Fitting a minibinder to the surface of FliW

This site on the flagellar assembly factor FliW mixes exposed hydrophobic side chains with charged residues and loops whose backbones can form hydrogen bonds. A binder has to cover the oily parts without burying polar groups that lack a partner.

The target sequence: MIDINTRDFGIVQVEDDAVYEFPDGIYGFEEDTKFAVFSRPFEDISFLYLQSVQNLVPCFLVFEPWDLYPDYHPNLSQEELEACQVESVEELIFLVIATVPSSIENLSINVKSPVVLNPKTKKARQVILQNPDYGVKYRPFQRDGKAGPSC

The starting 70-residue binder: MKKNLSKKEKIFNILEEFRDLFKEEGGEEAEKDDELMEYYVAYDENGEVIAPYPVSKFDHFFMRKLDKLQ

Folding the sequences together gives this model.
């Protein structure tokens, strides 16, 4: 168990194996090389956060992308798979960083540049996917002209 | 008890519930979906963002409220 100082959650205790090493950090936070994953449950949903171990900020609200984008199909190059020390994307845990405005309909997730965790090596990185139609502000709660997927 | 909501629908409903609570406690909504949000860290002397992660006042409220309900 380690104690992590956070701006909005106070001191959070996490298991040692909740800590991932980010050798290159996250975009905008390249010097934060250790992040912890923790949850805050409400009802039957656990909200996930990715918190710098080294600083009070950043702390990102993250989602497993399939929870908000069921058709998510991440494409990684062979070079990216080798950098992540895996043979296939199925070996990685994917987290997408969310931006939460006061108009919840406009919540966005960065589906183009997910954070990927290797649970074996405990290393992680933010990657840029090769999917041509993925963007940094995907809005899962806006209608897209298809049958209502939220039904 | 009738039809189970999807996880996506549950997430939306929870966030809306906290947004309504935020408004009841005097929180102000942004007028535009592209409006710049507050950041975790201060702006520099040139008005440039030091930390590139936008955090809304609602986002701060949500985190702190979730923590108190634990």
């Amino acid at each position: 168990m380690i104690d992590i100082n956070t701006r909005d959650f106070g001191i959070v205790q996490v298991e040692d194996d909740a800590v991932y090493e980010f050798p290159d950090g996250i975009y905008g936070f390249e010097e934060d090389t250790k992040f912890a994953v923790f949850s805050r449950p409400f009802e039957d949903i656990s909200f996930l956060y990715l918190q710098s171990v080294q600083n009070l900020v950043p702390c990102f609200l993250v989602f497993e992308p399939w929870d908000l984008y069921p058709d998510y199909h991440p494409n990684l190059s062979q070079e990216e798979l080798e950098a992540c020390q895996v043979e296939s994307v199925e070996e990685l845990i994917f987290l997408v960083i969310a931006t939460v405005p006061s108009s919840i309909e406009n919540l966005s997730i960065n589906v183009k540049s997910p954070v990927v965790l290797n649970p074996k090596t405990k290393k992680a990185r933010q990657v840029i996917l090769q999917n041509p139609d993925y963007g940094v502000k995907y809005r899962p709660f806006q209608r897209d002209g298809k049958a209502g997927p939220s039904c | 008890m009738k039809k189970n909501l999807s996880k996506k629908e549950k997430i939306f409903n929870i966030l809306e519930e906290f947004r309504d609570l935020f408004k009841e406690e005097g929180g102000e909504e942004a007028e535009k979906d592209d409006e710049l949000m507050e950041y975790y860290v201060a702006y520099d002397e040139n008005g440039e963002v030091i930390a590139p992660y936008p955090v809304s006042k609602f986002d701060h409220f949500f985190m702190r409220k979730l923590d108190k309900l634990q």

All structures and binding changes here came from a computer model's assessment of each interface, not from measurement. Each candidate was made from the best design so far, called the parent.

The first candidate was F18M/L66E. Binder Phe18 and Leu66 both touched target Phe42, and the leucine also met Arg40, Phe47 and Tyr49. Predicted affinity decreased sharply. The variant could not be placed reliably, but putting a charge among aromatic rings was a plausible cause.

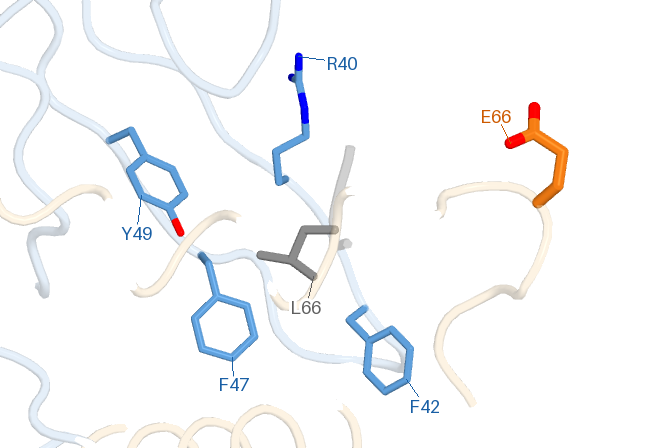
L66E, laid onto the parent's pose, with the old side chain gray, the new one orange, and target Arg40, Phe42, Phe47 and Tyr49 blue. Throughout, dashed lines are the polar contacts of just the one model drawn; some don't hold up in repeat predictions, and the text doesn't count them.

F12K/R19V/A30L changed a ring touching target Ile104, Glu105 and Phe141, plus two residues hydrogen-bonded to target Ser102. It was predicted to be tolerated, and the parent stayed. The arginine's bond vanished, but binder Lys12 still reached Phe141 and Leu30 kept its backbone bond, which perhaps sufficed.

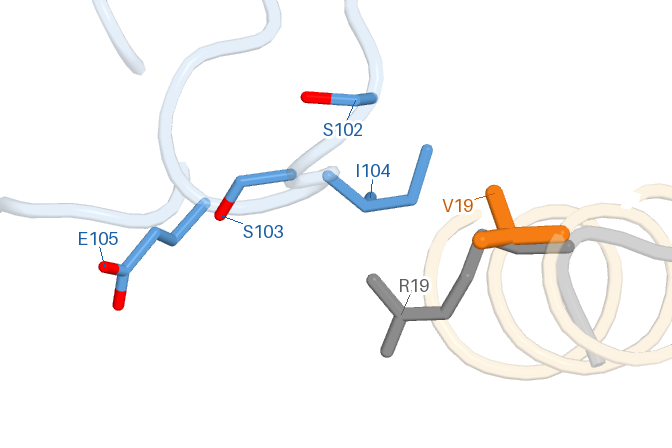
R19V beside target Ser102 and Ile104.

In E16M/V55Y/D59L, the original glutamate lay against target Ile104 near Glu105, the valine had no lasting partner, and the aspartate touched target Val100. This candidate came out ahead in the prediction and became the parent. Binder Met16 kept Ile104 without the charge repulsion, Tyr55 grazed target Arg7, and Leu59 added target Leu61. Removing acids from hydrophobic surroundings probably helped.

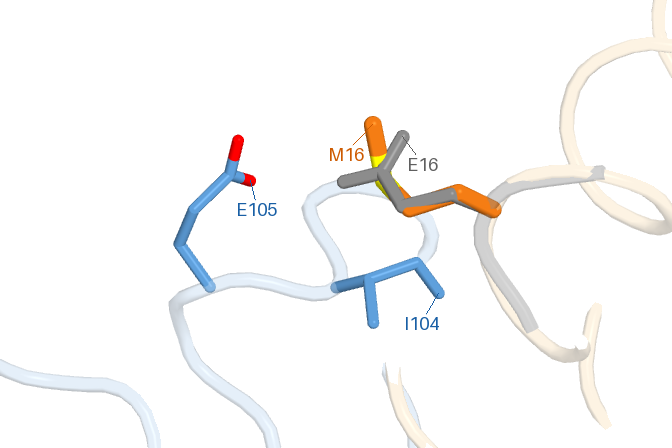
E16M near target Ile104 and Glu105.

F12K/I14F/Y40H revisited binder Phe12, along with Ile14, which touched target Phe42, Ile45 and Phe47, and Tyr40, which touched target Phe29. Predicted affinity held steady, so the edits were set aside. Binder Phe14 added target Glu43, while Lys12 kept only Phe141 and His40 disengaged, suggesting that the lost contacts were dispensable or offset.

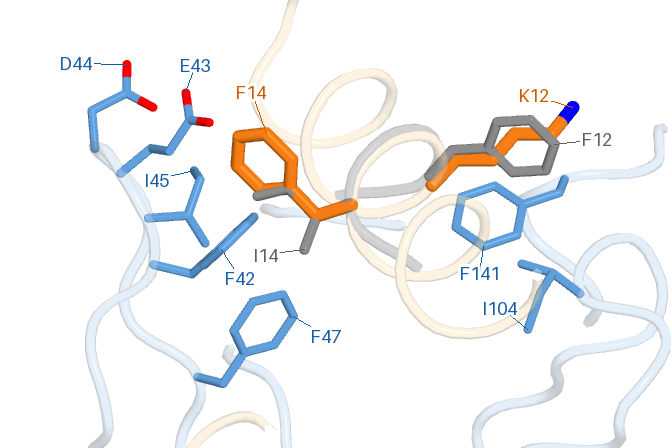
I14F and F12K with target Phe42, Ile45, Phe47 and Phe141.

Next came F22Y/P54G. Binder Phe22 made no consistent contact, and Pro54 rested on target Thr99. Predicted affinity increased, and both edits were carried forward. The new glycine hydrogen-bonded to Thr99 through its backbone, and binder Ala30 gained backbone bonds to target Ser102. Glycine may have let the strand settle, although Tyr22, still without a partner, could have contributed indirectly.

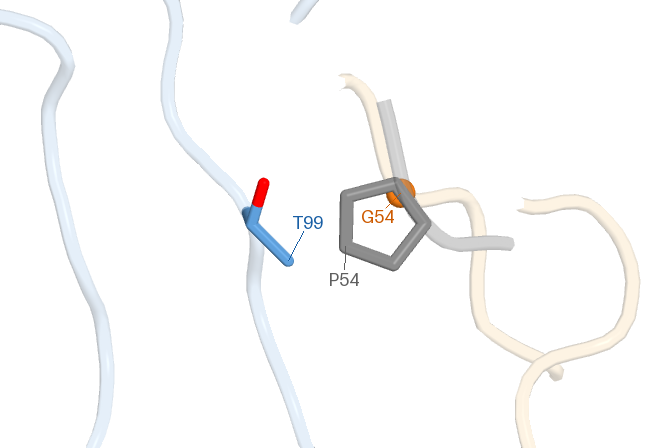
P54G next to target Thr99.

E29H/D33E altered loop residues that touched target Ser102 and paired with target Lys137, respectively. It finished level in the prediction and was not kept. Binder His29 hydrogen-bonded to Ser102 and Glu33 added a salt bridge to target Arg139, but neighbouring bonds to the target's backbone disappeared, possibly cancelling the gains.

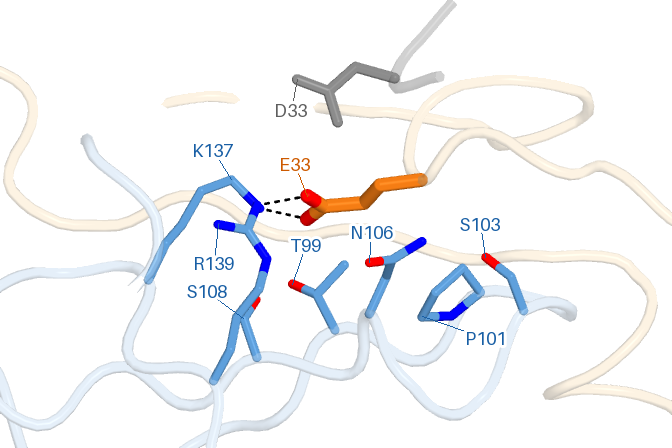
D33E near target Pro101, Lys137 and Arg139, with the parent laid onto the new pose.

R19V/S56H/L59G replaced two residues bonded to the backbone of target Ser102 and Val100, plus the leucine covering target Leu61 and Val100. It was predicted to be severely damaging. Binder Val19 and His56 touched the loop without those bonds, and Gly59 hardly reached Val100. Since R19V had been tolerated earlier, the other edits were likelier causes.

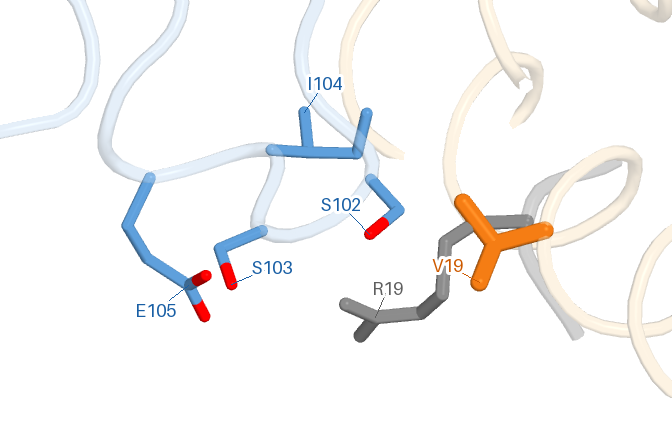
R19V alongside the target loop from Ser102 to Glu105.

Y22F/Y55V/L59D restored three starting residues. In the parent, Tyr22 had no partner, Tyr55 now hydrogen-bonded to target Arg7 and Asp8, and Leu59 covered target Leu61 and Val100. The candidate came out far behind in the prediction. Binder Phe22 met target Ser102, but Val55 lost contact and Asp59 only brushed Val100, so both polar and hydrophobic losses may have counted.

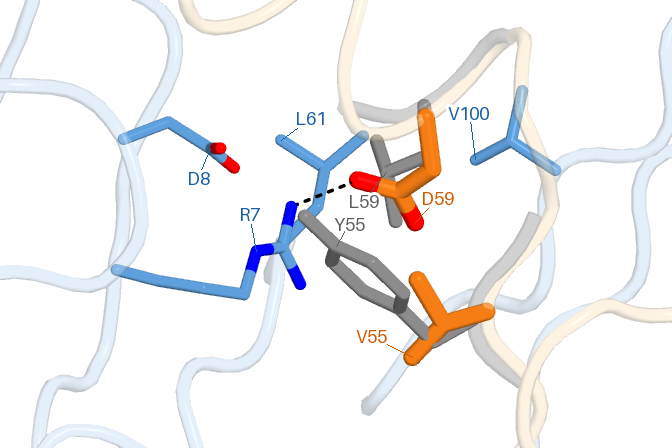
Y55V and L59D with target Arg7, Asp8, Leu61 and Val100.

L36D/G54L centred on target Thr99, which binder Leu36 grazed and Gly54 hydrogen-bonded. Predicted affinity decreased. Binder Asp36 found no partner, and Leu54 leaned on Thr99 without the bond. A side chain here may have held the backbone away.

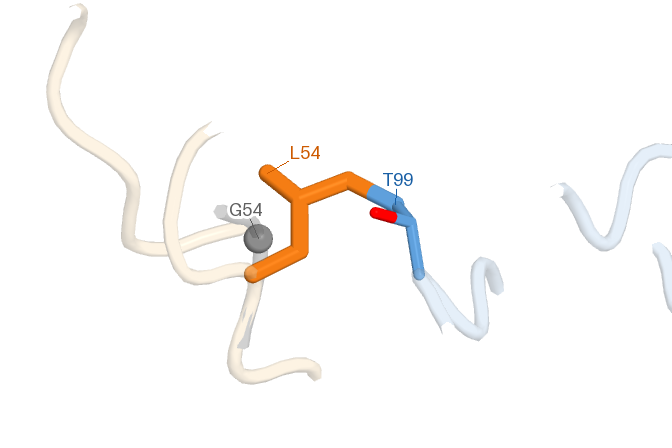
G54L beside target Thr99.

F58Y/L66I changed a ring touching target Val100 and Ile104 and the leucine against target Arg40, Phe42 and Phe47. The pair was predicted to be damaging. Both replacements kept those partners, so their own contacts did not explain the result, though nearby binder Asp67 and Leo69 lost some packing.

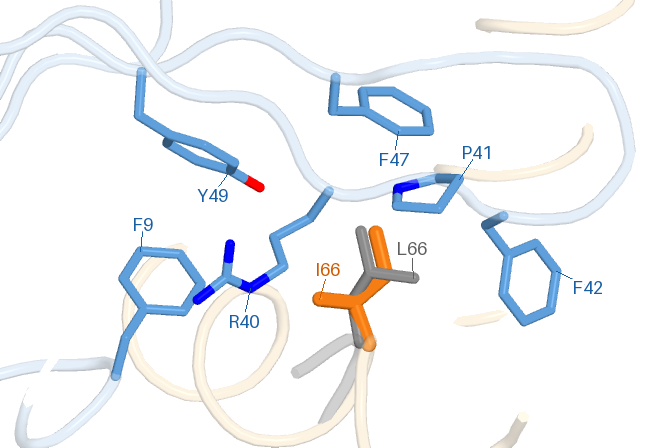
L66I among target Arg40, Phe42 and Phe47.

In L15V/E31I/Y40S, the leucine had spanned target Phe47 and Ile104, the glutamate had hydrogen-bonded to target Ser103 and Asn106, and the tyrosine had touched target Gly28. The prediction put this candidate behind. Binder Val15 no longer reached Phe47, Ile31 lost the bonds, and Ser40 disengaged. Shorter reach and lost polarity were both plausible costs.

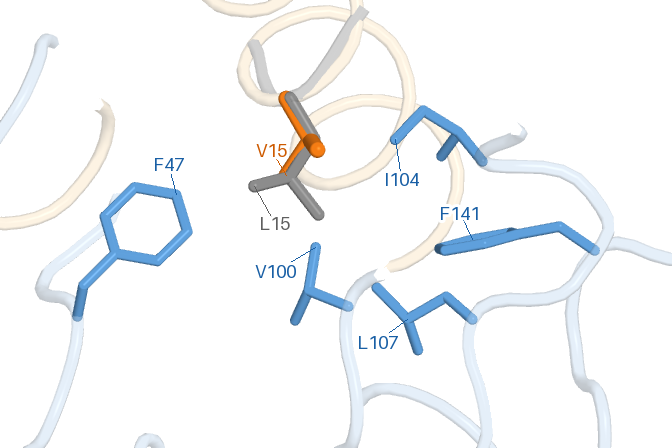
L15V with target Phe47 and Ile104.

R64V/L66E replaced an arginine touching target Asp8 and, again, the leucine on target Phe42 and Phe47. Predicted affinity went down. Binder Val64 scarcely met Asp8, while Glu66 gained a salt bridge to target Arg40 and a hydrogen bond to Tyr49 but left both phenylalanines. The polar gains apparently did not repay the lost packing.

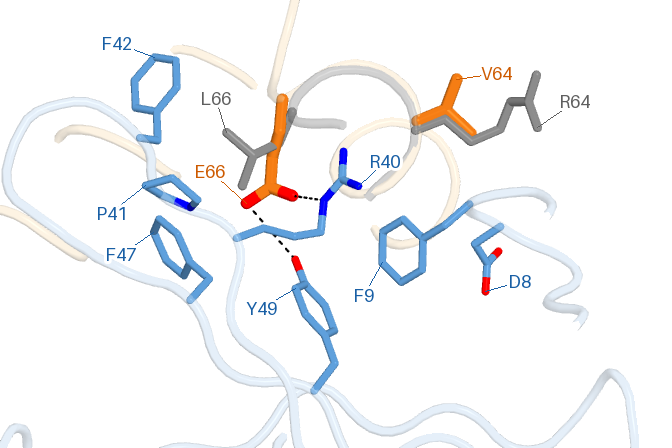
L66E and R64V with target Asp8, Arg40, Phe42 and Tyr49.

G54V/H60R/D67R changed residues that hydrogen-bonded to target Thr99, hydrogen-bonded to Asp8 and paired with Arg40, respectively. It fell behind in the prediction. Binder Val54 lost the backbone bond, Arg60 paired with Asp8 but approached positive target Arg7, and Arg67 gave up the salt bridge. Any of these could have mattered.

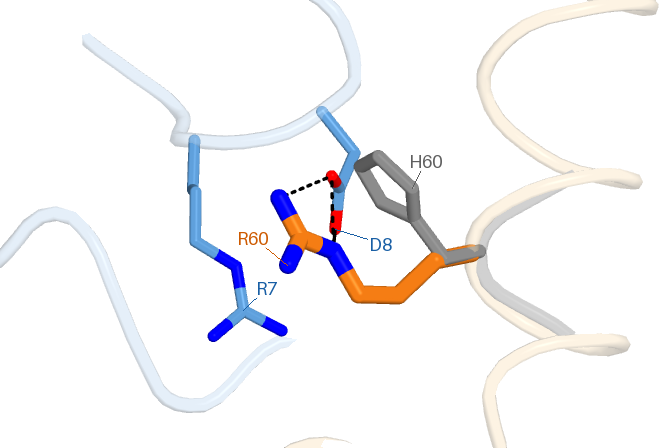
H60R near target Arg7 and Asp8.

K7H/Y22V/A30M involved a lysine paired with target Asp67, the partnerless tyrosine, and an alanine bonded through its backbone to target Ser102. Predicted affinity decreased steeply. Binder His7 traded the salt bridge for a hydrogen bond, Val22 made no stable contact, and Met30 lost the backbone bonds. Weaker polar anchoring was one possible cause, and altered packing within the binder another.

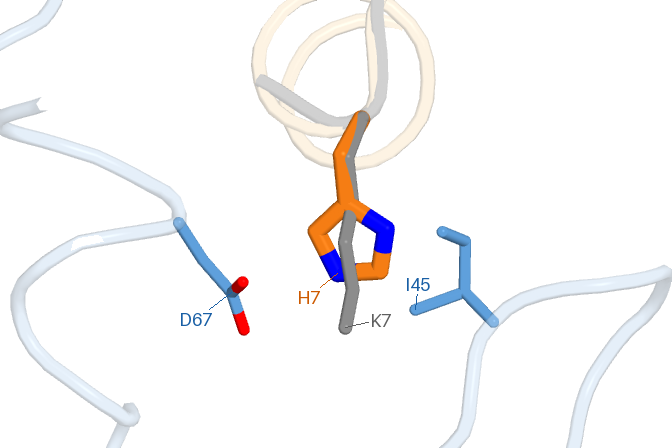
K7H beside target Ile45 and Asp67.

In V49R/F58M/D67G, the valine had grazed target Val136, the ring had covered target Val100 and Ile104, and the aspartate had paired with target Arg40. The combination was predicted to be damaging. Binder Arg49 remained peripheral, Met58 shifted to target Ser102, and Gly67 offered no salt bridge. The latter two changes seemed the likelier costs.

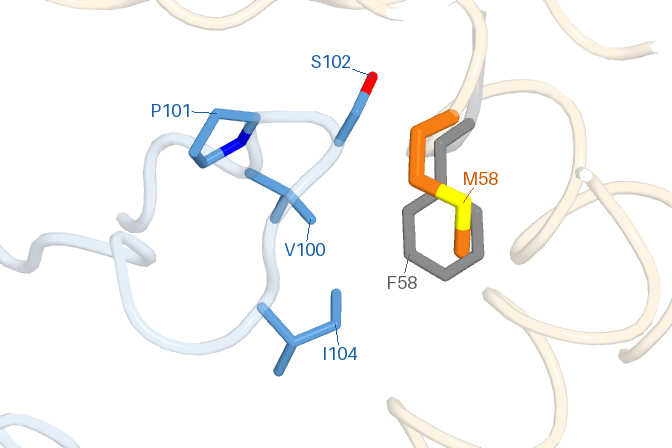
F58M with target Val100, Ser102 and Ile104.

Y22F/Y55V reverted the partnerless tyrosine and the one bonded to target Arg7 and Asp8. Predicted affinity decreased, though less than when L59D had accompanied these edits. Binder Phe22 had no steady partner and Val55 only skimmed Arg7, so the lost hydrogen bonds probably mattered. The comparison also supported a separate contribution from binder Leu59.

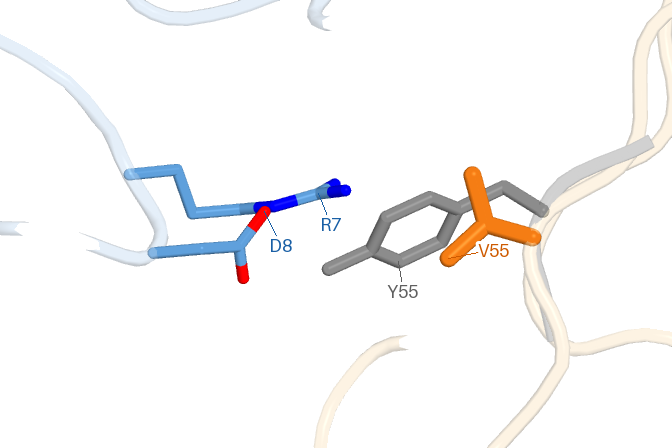
Y55V next to target Arg7 and Asp8.

K10I/Y53W replaced a lysine paired with target Asp44 and a tyrosine that touched target Ile26, Phe60 and Ile97 while hydrogen-bonding to Gln126. Predicted affinity was essentially unchanged, and the parent stayed. Binder Ile10 kept only target Ile45. Trp53 retained Phe60 and Ile97, reached target Phe29 and Pro58, and bonded to the backbone of Ala98, suggesting room for either ring.

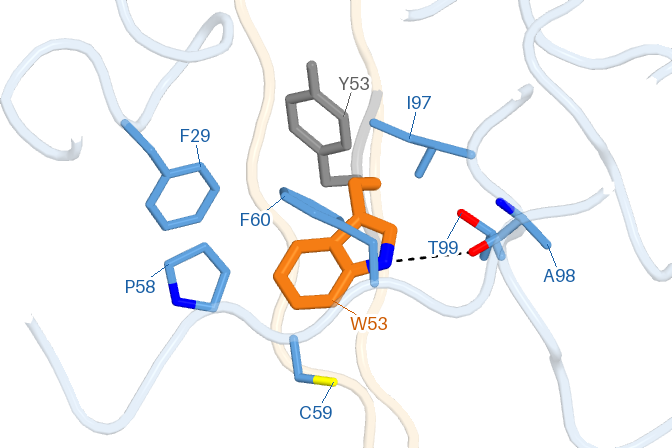
Y53W among target Phe29, Phe60, Ile97 and Ala98.

The best design was therefore the fifth candidate, which carried E16M/F22Y/P54G/V55Y/D59L and came out far ahead of the start in the prediction, with a confidently modelled interface.

Its sequence: MKKNLSKKEKIFNILMEFRDLYKEEGGEEAEKDDELMEYYVAYDENGEVIAPYGYSKFLHFFMRKLDKLQ

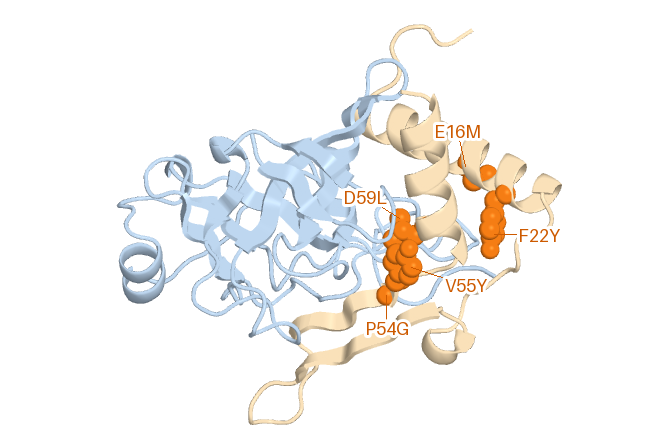
The final complex, with the target pale blue, the binder pale orange, and side chains that differ from the start as orange spheres.

The predictions favored hydrophobic coverage of two target patches: binder Leu66, Leu15 and Phe18 around Phe42 and Phe47, and binder Phe58, Leu59 and Met16 around Leu61, Val100 and Ile104. Leu59 had the most direct support, while the other preferences were inferred from grouped edits.

Around those patches, the predictions favored glycine at binder position 54 for a backbone bond to target Thr99, tyrosine at 55 to reach target Arg7 and Asp8, and a loop at 30 and 31 bonded to target Ser102 and Ser103. Keeping the salt bridges of binder Lys7 and Asp67 also looked useful, while positions 10, 12, 14 and 53 appeared more forgiving. The changes to avoid were acids at 59 or 66, bulk at 54, shorter side chains at 15, 55 or 59, and even conservative swaps made together at 58 and 66.